Nanobody design against an Aeromicrobium cupin domain

The target is a protein from Aeromicrobium sp. Root344 containing an (S)-ureidoglycine aminohydrolase cupin domain; the sequence used may be just one domain.

Target: MPAAKPKPTSVDGQAESSVSIPGLLAGEVGLWECDEGTFSADRSAFAEVCYIIQGEAVIATDGTSDDRTVAAGSLFVLPRGWRGTWTIHKQVRKAFVLISDETPA

Starting nanobody: QVQLVESGGGLVQAGGSLRLSCAASGITFSDNNMGWYRQAPGKERELVAGISRSGILTYYADSVKGRFTISRDNAKNTVYLQMNSLKPEDTAVYYCAAFGVTDDGNKYWGQGTQVTVSS

Predicted structure:
Amino acid sequence: MPAAKPKPTSVDGQAESSVSIPGLLAGEVGLWECDEGTFSADRSAFAEVCYIIQGEAVIATDGTSDDRTVAAGSLFVLPRGWRGTWTIHKQVRKAFVLISDETPA
Amino acid sequence: QVQLVESGGGLVQAGGSLRLSCAASGITFSDNNMGWYRQAPGKERELVAGISRSGILTYYADSVKGRFTISRDNAKNTVYLQMNSLKPEDTAVYYCAAFGVTDDGNKYWGQGTQVTVSS
């Protein structure tokens, strides 16, 4: 993983790191790490498929009471337009895929 | 220091075309997803178009689909917005934005460029 940098939306001064993995024709894939703490996030343009390799977090979706606990082995989707908050309890390493979430023309 | 500099805005008649450019410096451009936002007077800033770091994925707001095209040239550290068939409703300040690899909500912003479409 590259050297960690402060995450801009963190309320706790969390550090994050990411790396992109080339090879897909119709998707973006990579790895992401982030320290314990709380931050806000959104998926304005693209949906994200997330797989948790390591760590533990709670994901809260804005405008709902539908919190989700994720840990190593969790696979989930943040759909396009999603907004919410992550609270990381143990440093997370995540594999991700960004995809278009639109009906083909 | 991250800088995003928009250009290509101006005054155009309805039905006309403009091409916006955004030159980026102070970042590894090819690691960033990019977007164009706009803000009309009295309205919130809205995402108009997005493009992934490689250019493989694009997004368009429903109000601009078929009229606007986002593209990027990673060799020139530049993202473009081709705006065709412009309408008075497209009048706004247009902002270039750079995101992290996972599109994490906080963005680097340009200063904006004014687009005015007269009827």
């Amino acid at each position: 993983m590259p050297a960690a940098k402060p995450k801009p939306t963190s309320v706790d001064g969390q550090a994050e790191s990411s790396v992109s993995i080339p090879g897909l024709l119709a998707g973006e894939v990579g790895l992401w790490e982030c320290d314990e703490g709380t931050f806000s996030a959104d998926r304005s343009a693209f949906a994200e498929v997330c797989y948790i390799i390591q760590g533990e977090a709670v994901i809260a979706t804005d405008g709902t009471s539908d919190d989700r606990t994720v840990a190593a082995g969790s696979l989930f989707v943040l759909p396009r337009g999603w907004r919410g908050t992550w609270t990381i309890h143990k440093q997370v390493r995540k594999a991700f895929v960004l995809i278009s979430d639109e009906t083909p023309a | 220091q991250v800088q995003l500099v928009e250009s290509g805005g101006g005054l155009v008649q309805a039905g006309g075309s403009l091409r916006l450019s955004c030159a980026a410096s102070g970042i590894t451009f090819s690691d960033n997803n990019m977007g164009w936002y706009r803000q009309a007077p009295g309205k919130e800033r809205e995402l108009v178009a997005g493009i992934s770091r490689s250019g493989i994925l694009t997004y368009y707001a429903d109000s601009v689909k078929g009229r606007f095209t986002i593209s990027r040239d990673n060799a020139k550290n530049t993202v473009y917005l081709q705006m065709n068939s412009l309408k008075p409703e497209d009048t706004a300040v247009y902002y270039c934005a750079a995101f992290g690899v996972t599109d994490d909500g906080n963005k680097y912003w340009g200063q904006g460029t004014q687009v005015t479409v007269s009827s």

Numbering runs sequentially along each chain, not by an antibody scheme. The site combines strands and loops: the nanobody's CDR2 lies against target Leu25 to Glu28, Phe46 and Leu98, while CDR3 reaches target Asp42, Arg43 and Phe96. All structures and binding effects here are computed, not measured. Each design modifies the baseline, the best sequence so far.

Design 1. G50D+S54G changes two CDR2 residues: Gly50 grazes target Phe46, and Ser54 hydrogen-bonds to target Glu28. The variant is predicted to lower affinity, and the starting sequence remains the baseline. The model cannot place it reliably, so its contacts are unknown. A charge beside an aromatic ring and the loss of a hydroxyl are both plausible costs.

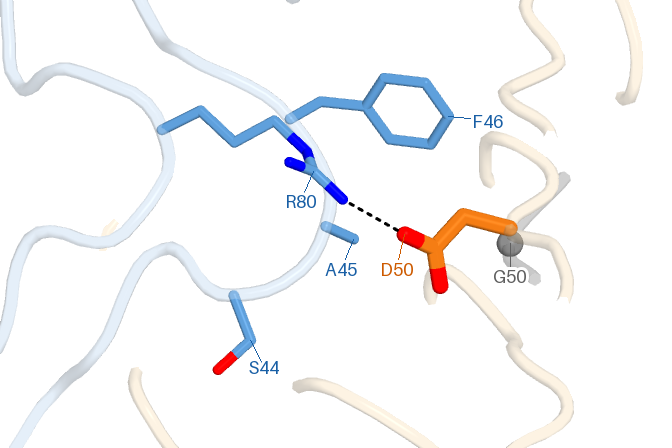
G50D near target Ala45 and Phe46, with the old side chain gray, the new one orange and target residues blue. Each close-up shows one of several predicted models, with close polar atoms joined by dashes; the text counts only contacts that most of the models share.

Design 2. I56R replaces a CDR2 isoleucine resting against target Leu25 and Ala26. According to the prediction, the binder holds the target better, and this becomes the baseline. Arg56 forms a salt bridge with target Glu28, and binder Tyr59 gains contact with target Phe46 and Glu102. A polar side chain probably suits this spot, beside an acid and a loop backbone, better than a pure hydrocarbon.

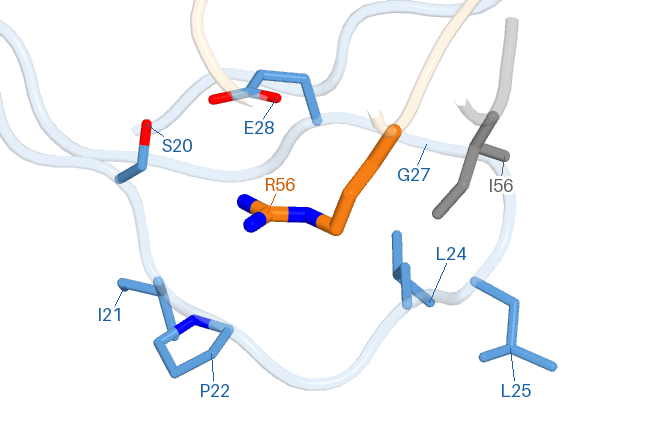
I56R with target Leu24, Leu25, Gly27 and Glu28.

Design 3. In G50I+L57Y+N106H, Gly50 sits at the edge of target Ala45 and Phe46, Leu57 nestles among target Gly27, Phe46, Leu98, Ile99 and Ser100, and CDR3 Asn106 has no steady partner. Against the baseline, predicted binding is far inferior. No dependable binding geometry emerges. Enlarging two residues beside Phe46 may crowd the interface, but the substitutions cannot be judged separately.

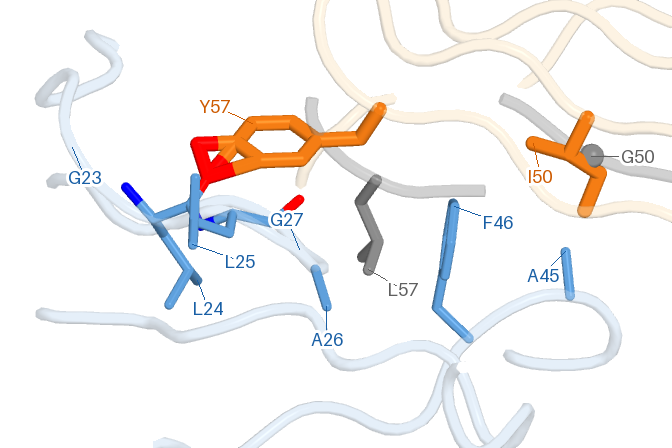
L57Y and G50I with target Gly23 to Gly27, Ala45 and Phe46.

Design 4. R56Q+Y59K+D104Q alters Arg56, paired with target Glu28; CDR2 Tyr59, which lies against target Ala45, Phe46, Arg80 and Glu102; and CDR3 Asp104, hydrogen-bonded to the target backbone at Asp42, Ser44 and Ala45. The computed effect is a large loss of affinity. Gln56 trades the salt bridge for a bond to the target's Leu24 backbone, and Gln104 still bonds to backbone. Lys59 puts a positive charge near target Arg80, where tyrosine made a hydrogen bond, and that repulsion is one likely contributor.

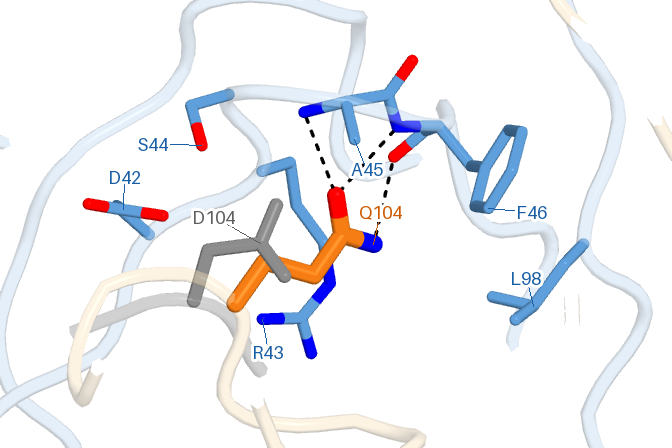
D104Q with target Asp42 to Phe46 and Leu98.

Design 5. S54R+D104G replaces Ser54, bonded to target Glu28, and Asp104, bonded to the backbone of the target's 42–45 stretch. The prediction is a poorer hold on the target. Arg54 bonds to Glu28 only through its backbone, binder Arg56 loses its salt bridge, and Gly104 scarcely reaches the target. Both loops give up polar contacts, so either substitution could be responsible.

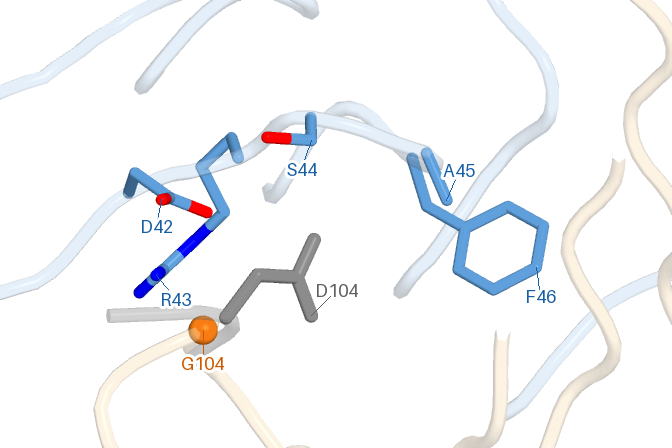
D104G with target Asp42 to Phe46.

Design 6. Y59I+K107L changes Tyr59, which covers target Ala45 and Phe46 and hydrogen-bonds to Arg80, and CDR3 Lys107, which has no steady contact in this baseline. Modelled binding is about level with the baseline, which stays. Ile59 covers much the same surface without the hydrogen bond, and Leu107 meets target Pro8. Nonpolar contact may be enough at 59, unless the leucine masks a loss.

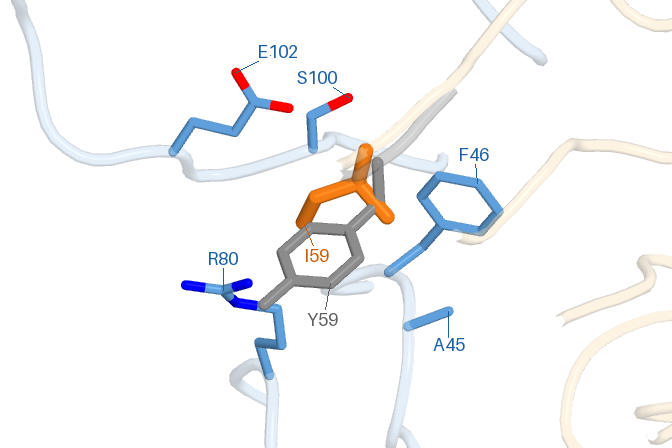
Y59I with target Ala45, Phe46, Arg80, Ser100 and Glu102.

Design 7. I51V+F99M changes two peripheral residues: CDR2 Ile51 brushes target Phe46, and CDR3 Phe99 brushes target Ala45. The variant is predicted to enhance affinity, and both substitutions enter the baseline. The new side chains remain marginal, while binder Arg53 gains contact with target Glu28. The contacts do not explain the gain; less bulky residues may let the loops settle differently.

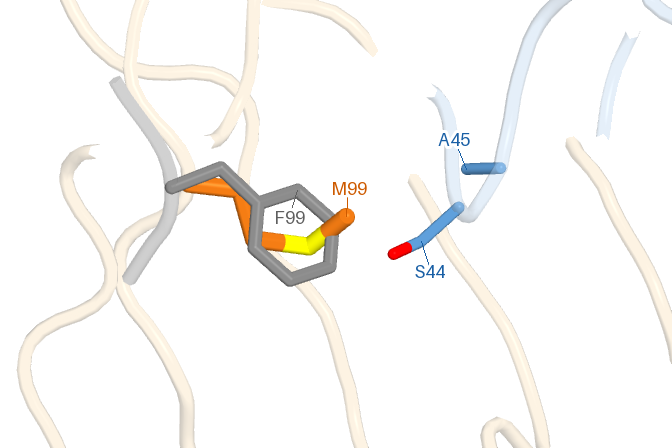
F99M with target Ser44 and Ala45.

Design 8. S54G, by itself, removes the serine side chain that hydrogen-bonds to target Glu28. The binder is expected to hold the target less well. Gly54 offers Glu28 a backbone bond instead, and framework Tyr37 loses its bond to target Ser44. The hydroxyl probably matters as a donor to the carboxylate, and glycine may also loosen the loop.

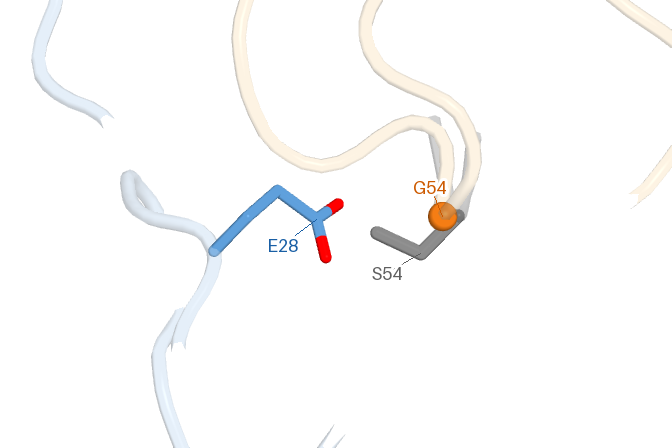
S54G with target Glu28.

Design 9. N32Y+S54G+D104E changes CDR1 Asn32, which has no steady partner; Ser54, bonded to target Glu28; and Asp104, now only skimming target Asp42 and Arg43. Predicted binding is essentially indistinguishable from the baseline, which is retained. Tyr32 finds no partner and Gly54 makes little contact, but Glu104 forms a salt bridge with target Arg43 and bonds to the backbone at Asp42, Ser44, Ala45 and Phe46. Since S54G alone is unfavorable, the other two substitutions together appear to compensate.

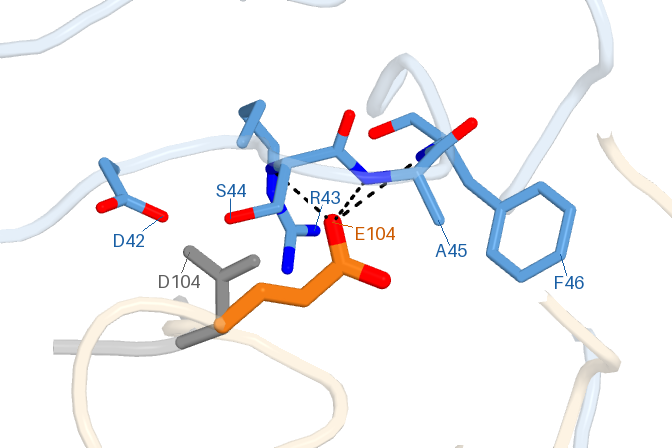
D104E with target Asp42 to Phe46.

Design 10. R56T replaces an arginine that now pairs with target Glu28, leans on Leu25, and hydrogen-bonds to Ser20 and the backbone of Leu24 and Gly27. Affinity is predicted to be preserved, and the baseline keeps arginine. Thr56 touches target Leu25 and Ala26 and retains the Gly27 bond, while binder Arg53 picks up target Ser20. The salt bridge therefore seems dispensable when a smaller polar residue can engage the loop backbone.

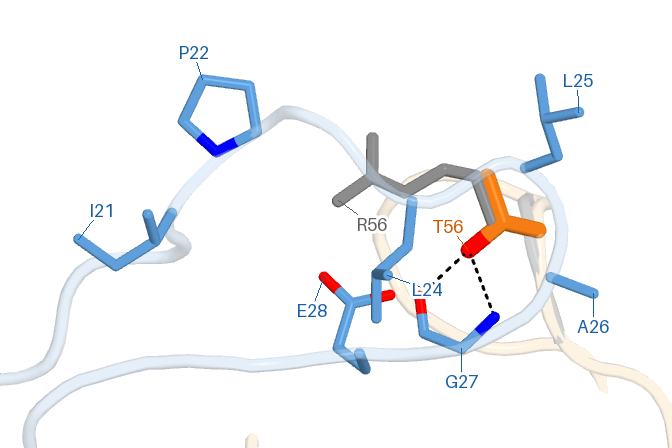
R56T with target Leu24 to Glu28.

Design 11. G50L+R56Y+G105I replaces Gly50, beside target Ala45 and Phe46; Arg56, with its bonds to the target's 20–28 region; and CDR3 Gly105, lightly touching target Thr9 and Ser40 to Asp42. The modelled hold on the target is much weaker. Leu50 and Ile105 press against those neighbors, Tyr56 makes only faint contact, and binder Thr58 loses its backbone bond to target Ser100. The added bulk may displace polar contacts, though no single substitution is isolated.

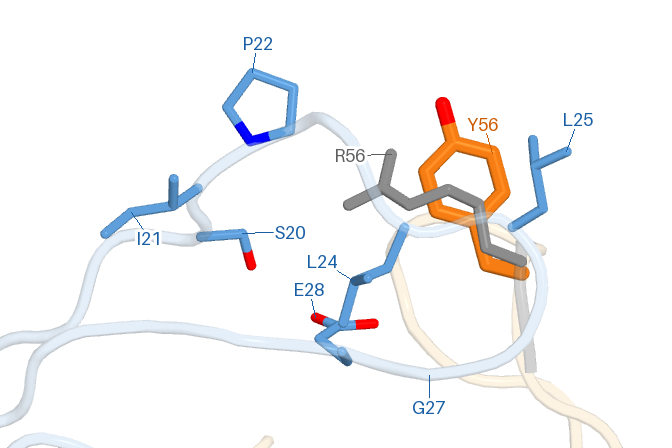
R56Y with target Ser20, Leu24, Leu25, Gly27 and Glu28.

Design 12. S52T+D103G changes CDR2 Ser52, which bonds to target Glu28 and touches Phe46, and CDR3 Asp103, at the fringe of target Ala41 to Arg43. Computed binding matches the baseline, and neither substitution is kept. Thr52 reproduces the serine's contacts, and Gly103 makes a backbone bond to target Arg43. Retaining a hydroxyl at 52 and removing a little-used side chain plausibly costs little.

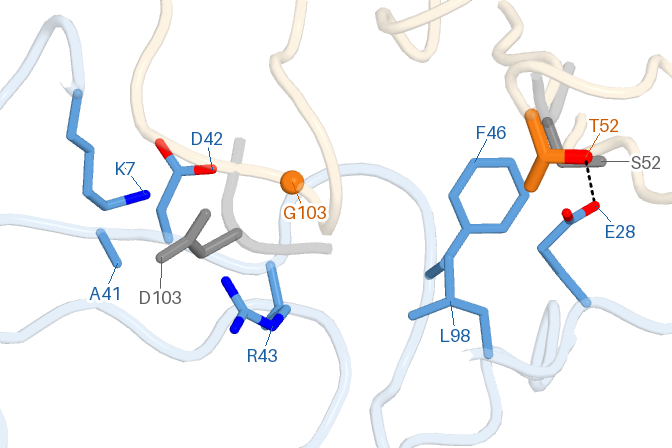
D103G and S52T with target Glu28, Ala41 to Arg43 and Phe46.

Design 13. G50F puts an aromatic ring where glycine just reaches target Ala45 and Phe46. The variant is predicted to reduce affinity. Phe50 contacts both residues, but binder Ser52 loses target Phe46 and binder Tyr37 loses its bond to target Ser44. This single substitution suggests that glycine leaves room the target needs, consistent with the earlier designs carrying Asp, Ile or Leu here.

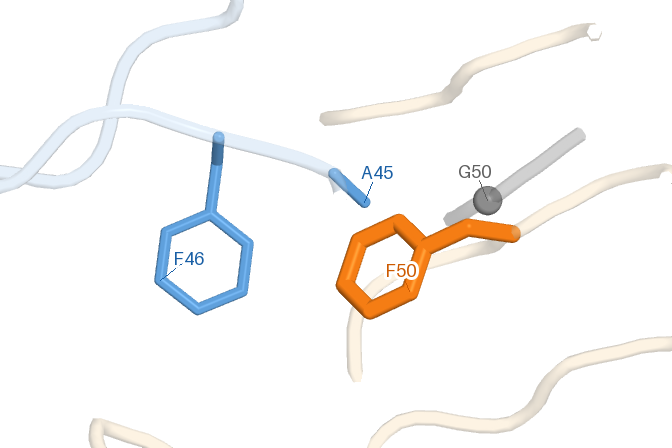
G50F with target Ala45 and Phe46.

Design 14. S54R+D104K places positive charges at Ser54, bonded to target Glu28, and Asp104, near target Asp42 and Arg43. By the prediction, the binder holds the target far less well. It shifts position, Lys104 has no steady contact, and Arg54 lies against target Ser20 and Glu28 without forming a salt bridge. Repulsion between lysine and target Arg43 is a reasonable suspect, although S54R is never tested alone.

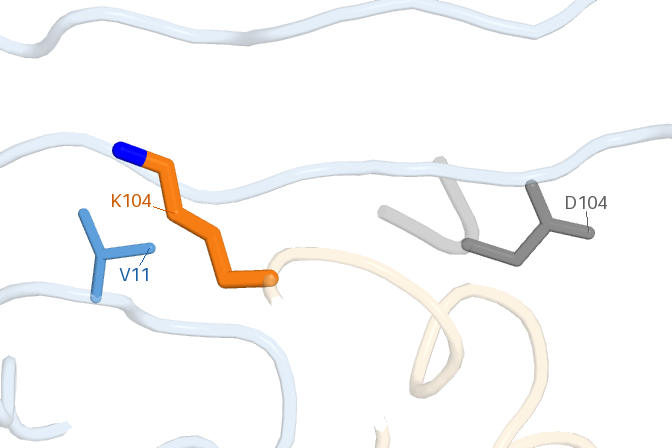
D104K with target Val11, the old binder laid onto the new pose.

Design 15. R53I+Y59L+V101G changes CDR2 Arg53, which bonds to target Ser18 and touches Ser20 and Glu28; Tyr59, on the target patch around Phe46 and Arg80; and CDR3 Val101, against target Ser18. Predicted binding falls far below the baseline. Leu59 covers the same patch as isoleucine in design 6, whereas Ile53 and Gly101 make almost no contact. That points tentatively to those two, perhaps through lost contact or a more mobile CDR3.

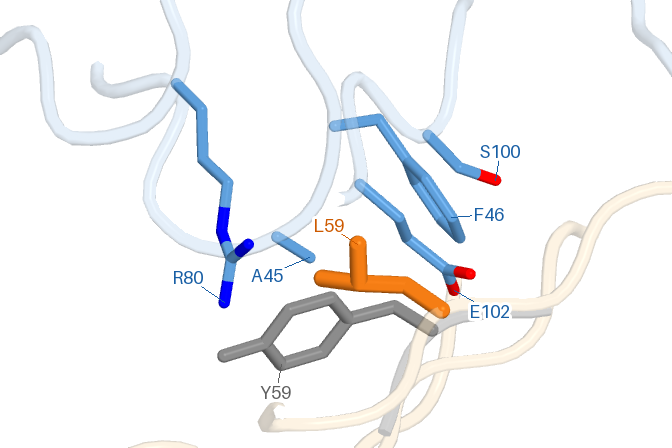
Y59L with target Ala45, Phe46, Arg80, Ser100 and Glu102.

Design 16. V51F enlarges a residue that only grazes target Phe46. A large drop in affinity is predicted. Phe51 makes no more contact than valine, yet binder Arg56 loses its salt bridge to target Glu28 and binder Thr58 its bond to target Ser100. Position 51 usually faces a nanobody's core, so the ring probably distorts CDR2 from beneath.

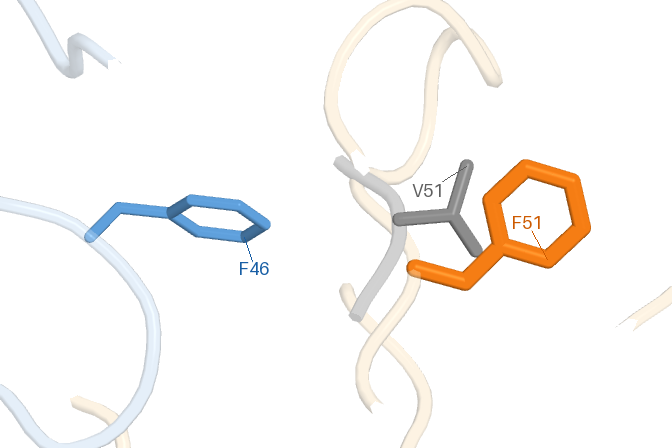
V51F with target Phe46.

Design 17. T28W+N106Y+K107Y replaces CDR1 Thr28, close to target Lys5; Asn106, against target Pro8; and Lys107, which in this baseline pairs with target Asp42 and bonds to Ser44. The model predicts a weaker hold. Trp28 remains peripheral, Tyr106 has no steady partner, and Tyr107 lies on target Pro8 and Thr9. Losing the lysine's polar contacts may contribute, though leucine there was tolerated in design 6, when those contacts were not steady.

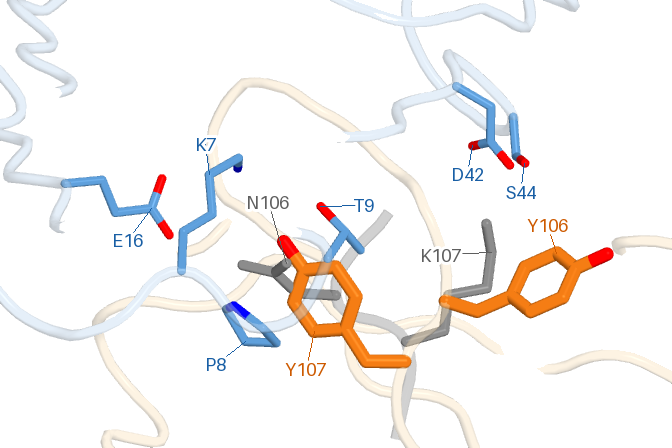
K107Y and N106Y with target Lys7 to Thr9, Glu16, Asp42 and Ser44.

Design 18. N32Y+R53S+D104E changes Asn32, without a steady partner; Arg53, touching target Ser18, Ser20 and Glu28; and Asp104, skimming target Asp42 and Arg43. Predicted binding is superior to the baseline, and all three substitutions are kept. Tyr32 and Ser53 make little or no contact. Glu104 again pairs with target Arg43 and bonds along the neighboring backbone, despite the nearby negative charge of Asp42. Its longer reach is the most visible explanation, and design 9 fits that reading, but D104E is never separated from N32Y.

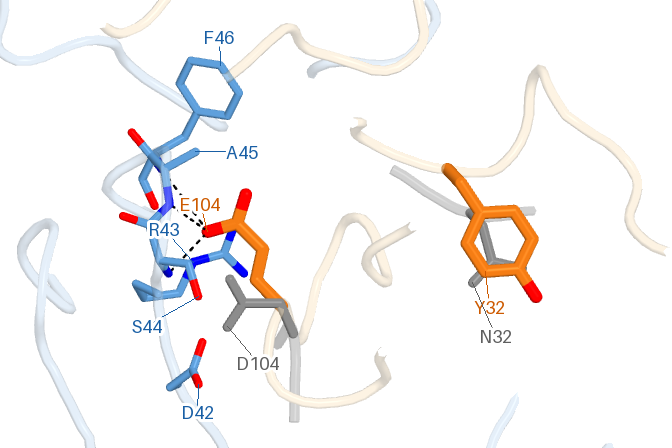
D104E and N32Y with target Asp42 to Phe46.

The best design overall is design 18, carrying N32Y+I51V+R53S+I56R+F99M+D104E. Its interface is modelled with confidence, and its predicted binding is far better than that of the starting nanobody.

Final nanobody: QVQLVESGGGLVQAGGSLRLSCAASGITFSDYNMGWYRQAPGKERELVAGVSSSGRLTYYADSVKGRFTISRDNAKNTVYLQMNSLKPEDTAVYYCAAMGVTDEGNKYWGQGTQVTVSS

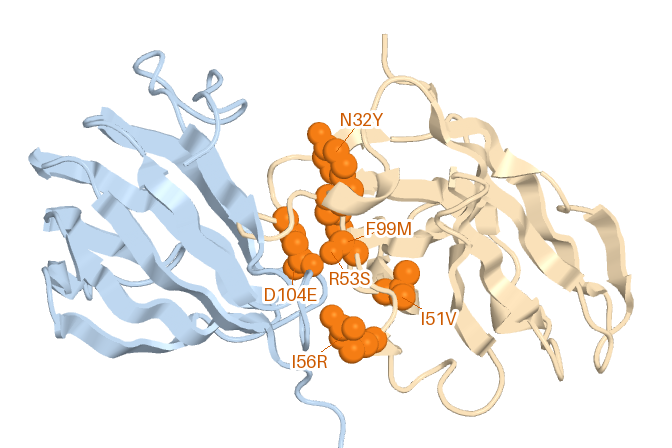
The final complex, with the target pale blue, the binder pale orange and side chains that differ from the start as orange spheres.

The predictions favor a binder that grips two polar regions and covers the hydrophobic surface between them. Around target Glu28, they favor hydroxyls at binder positions 52 and 54, with arginine or threonine at 56. Along target Asp42 to Phe46, they favor glutamate at 104, with the caveat that it always accompanies Tyr32. In the final model, binder Lys107 also pairs with target Asp42, Asp103 with target Lys7, and framework Lys65 with target Glu102, while Thr102 bonds to target Glu48 and Lys94.

Between these regions, binder Leu57 and Val101 supply nonpolar contact with target Phe46, Phe96 and Leu98, although neither is varied alone. Position 59 appears to accept tyrosine or isoleucine over target Ala45 and Arg80. The clearest things to avoid are bulk at 50, where glycine is favored, an aromatic ring at 51, and glycine at 54. Less certainly, the predictions disfavor lysine at 59 or 104, near target Arg80 and Arg43, and arginine at 54.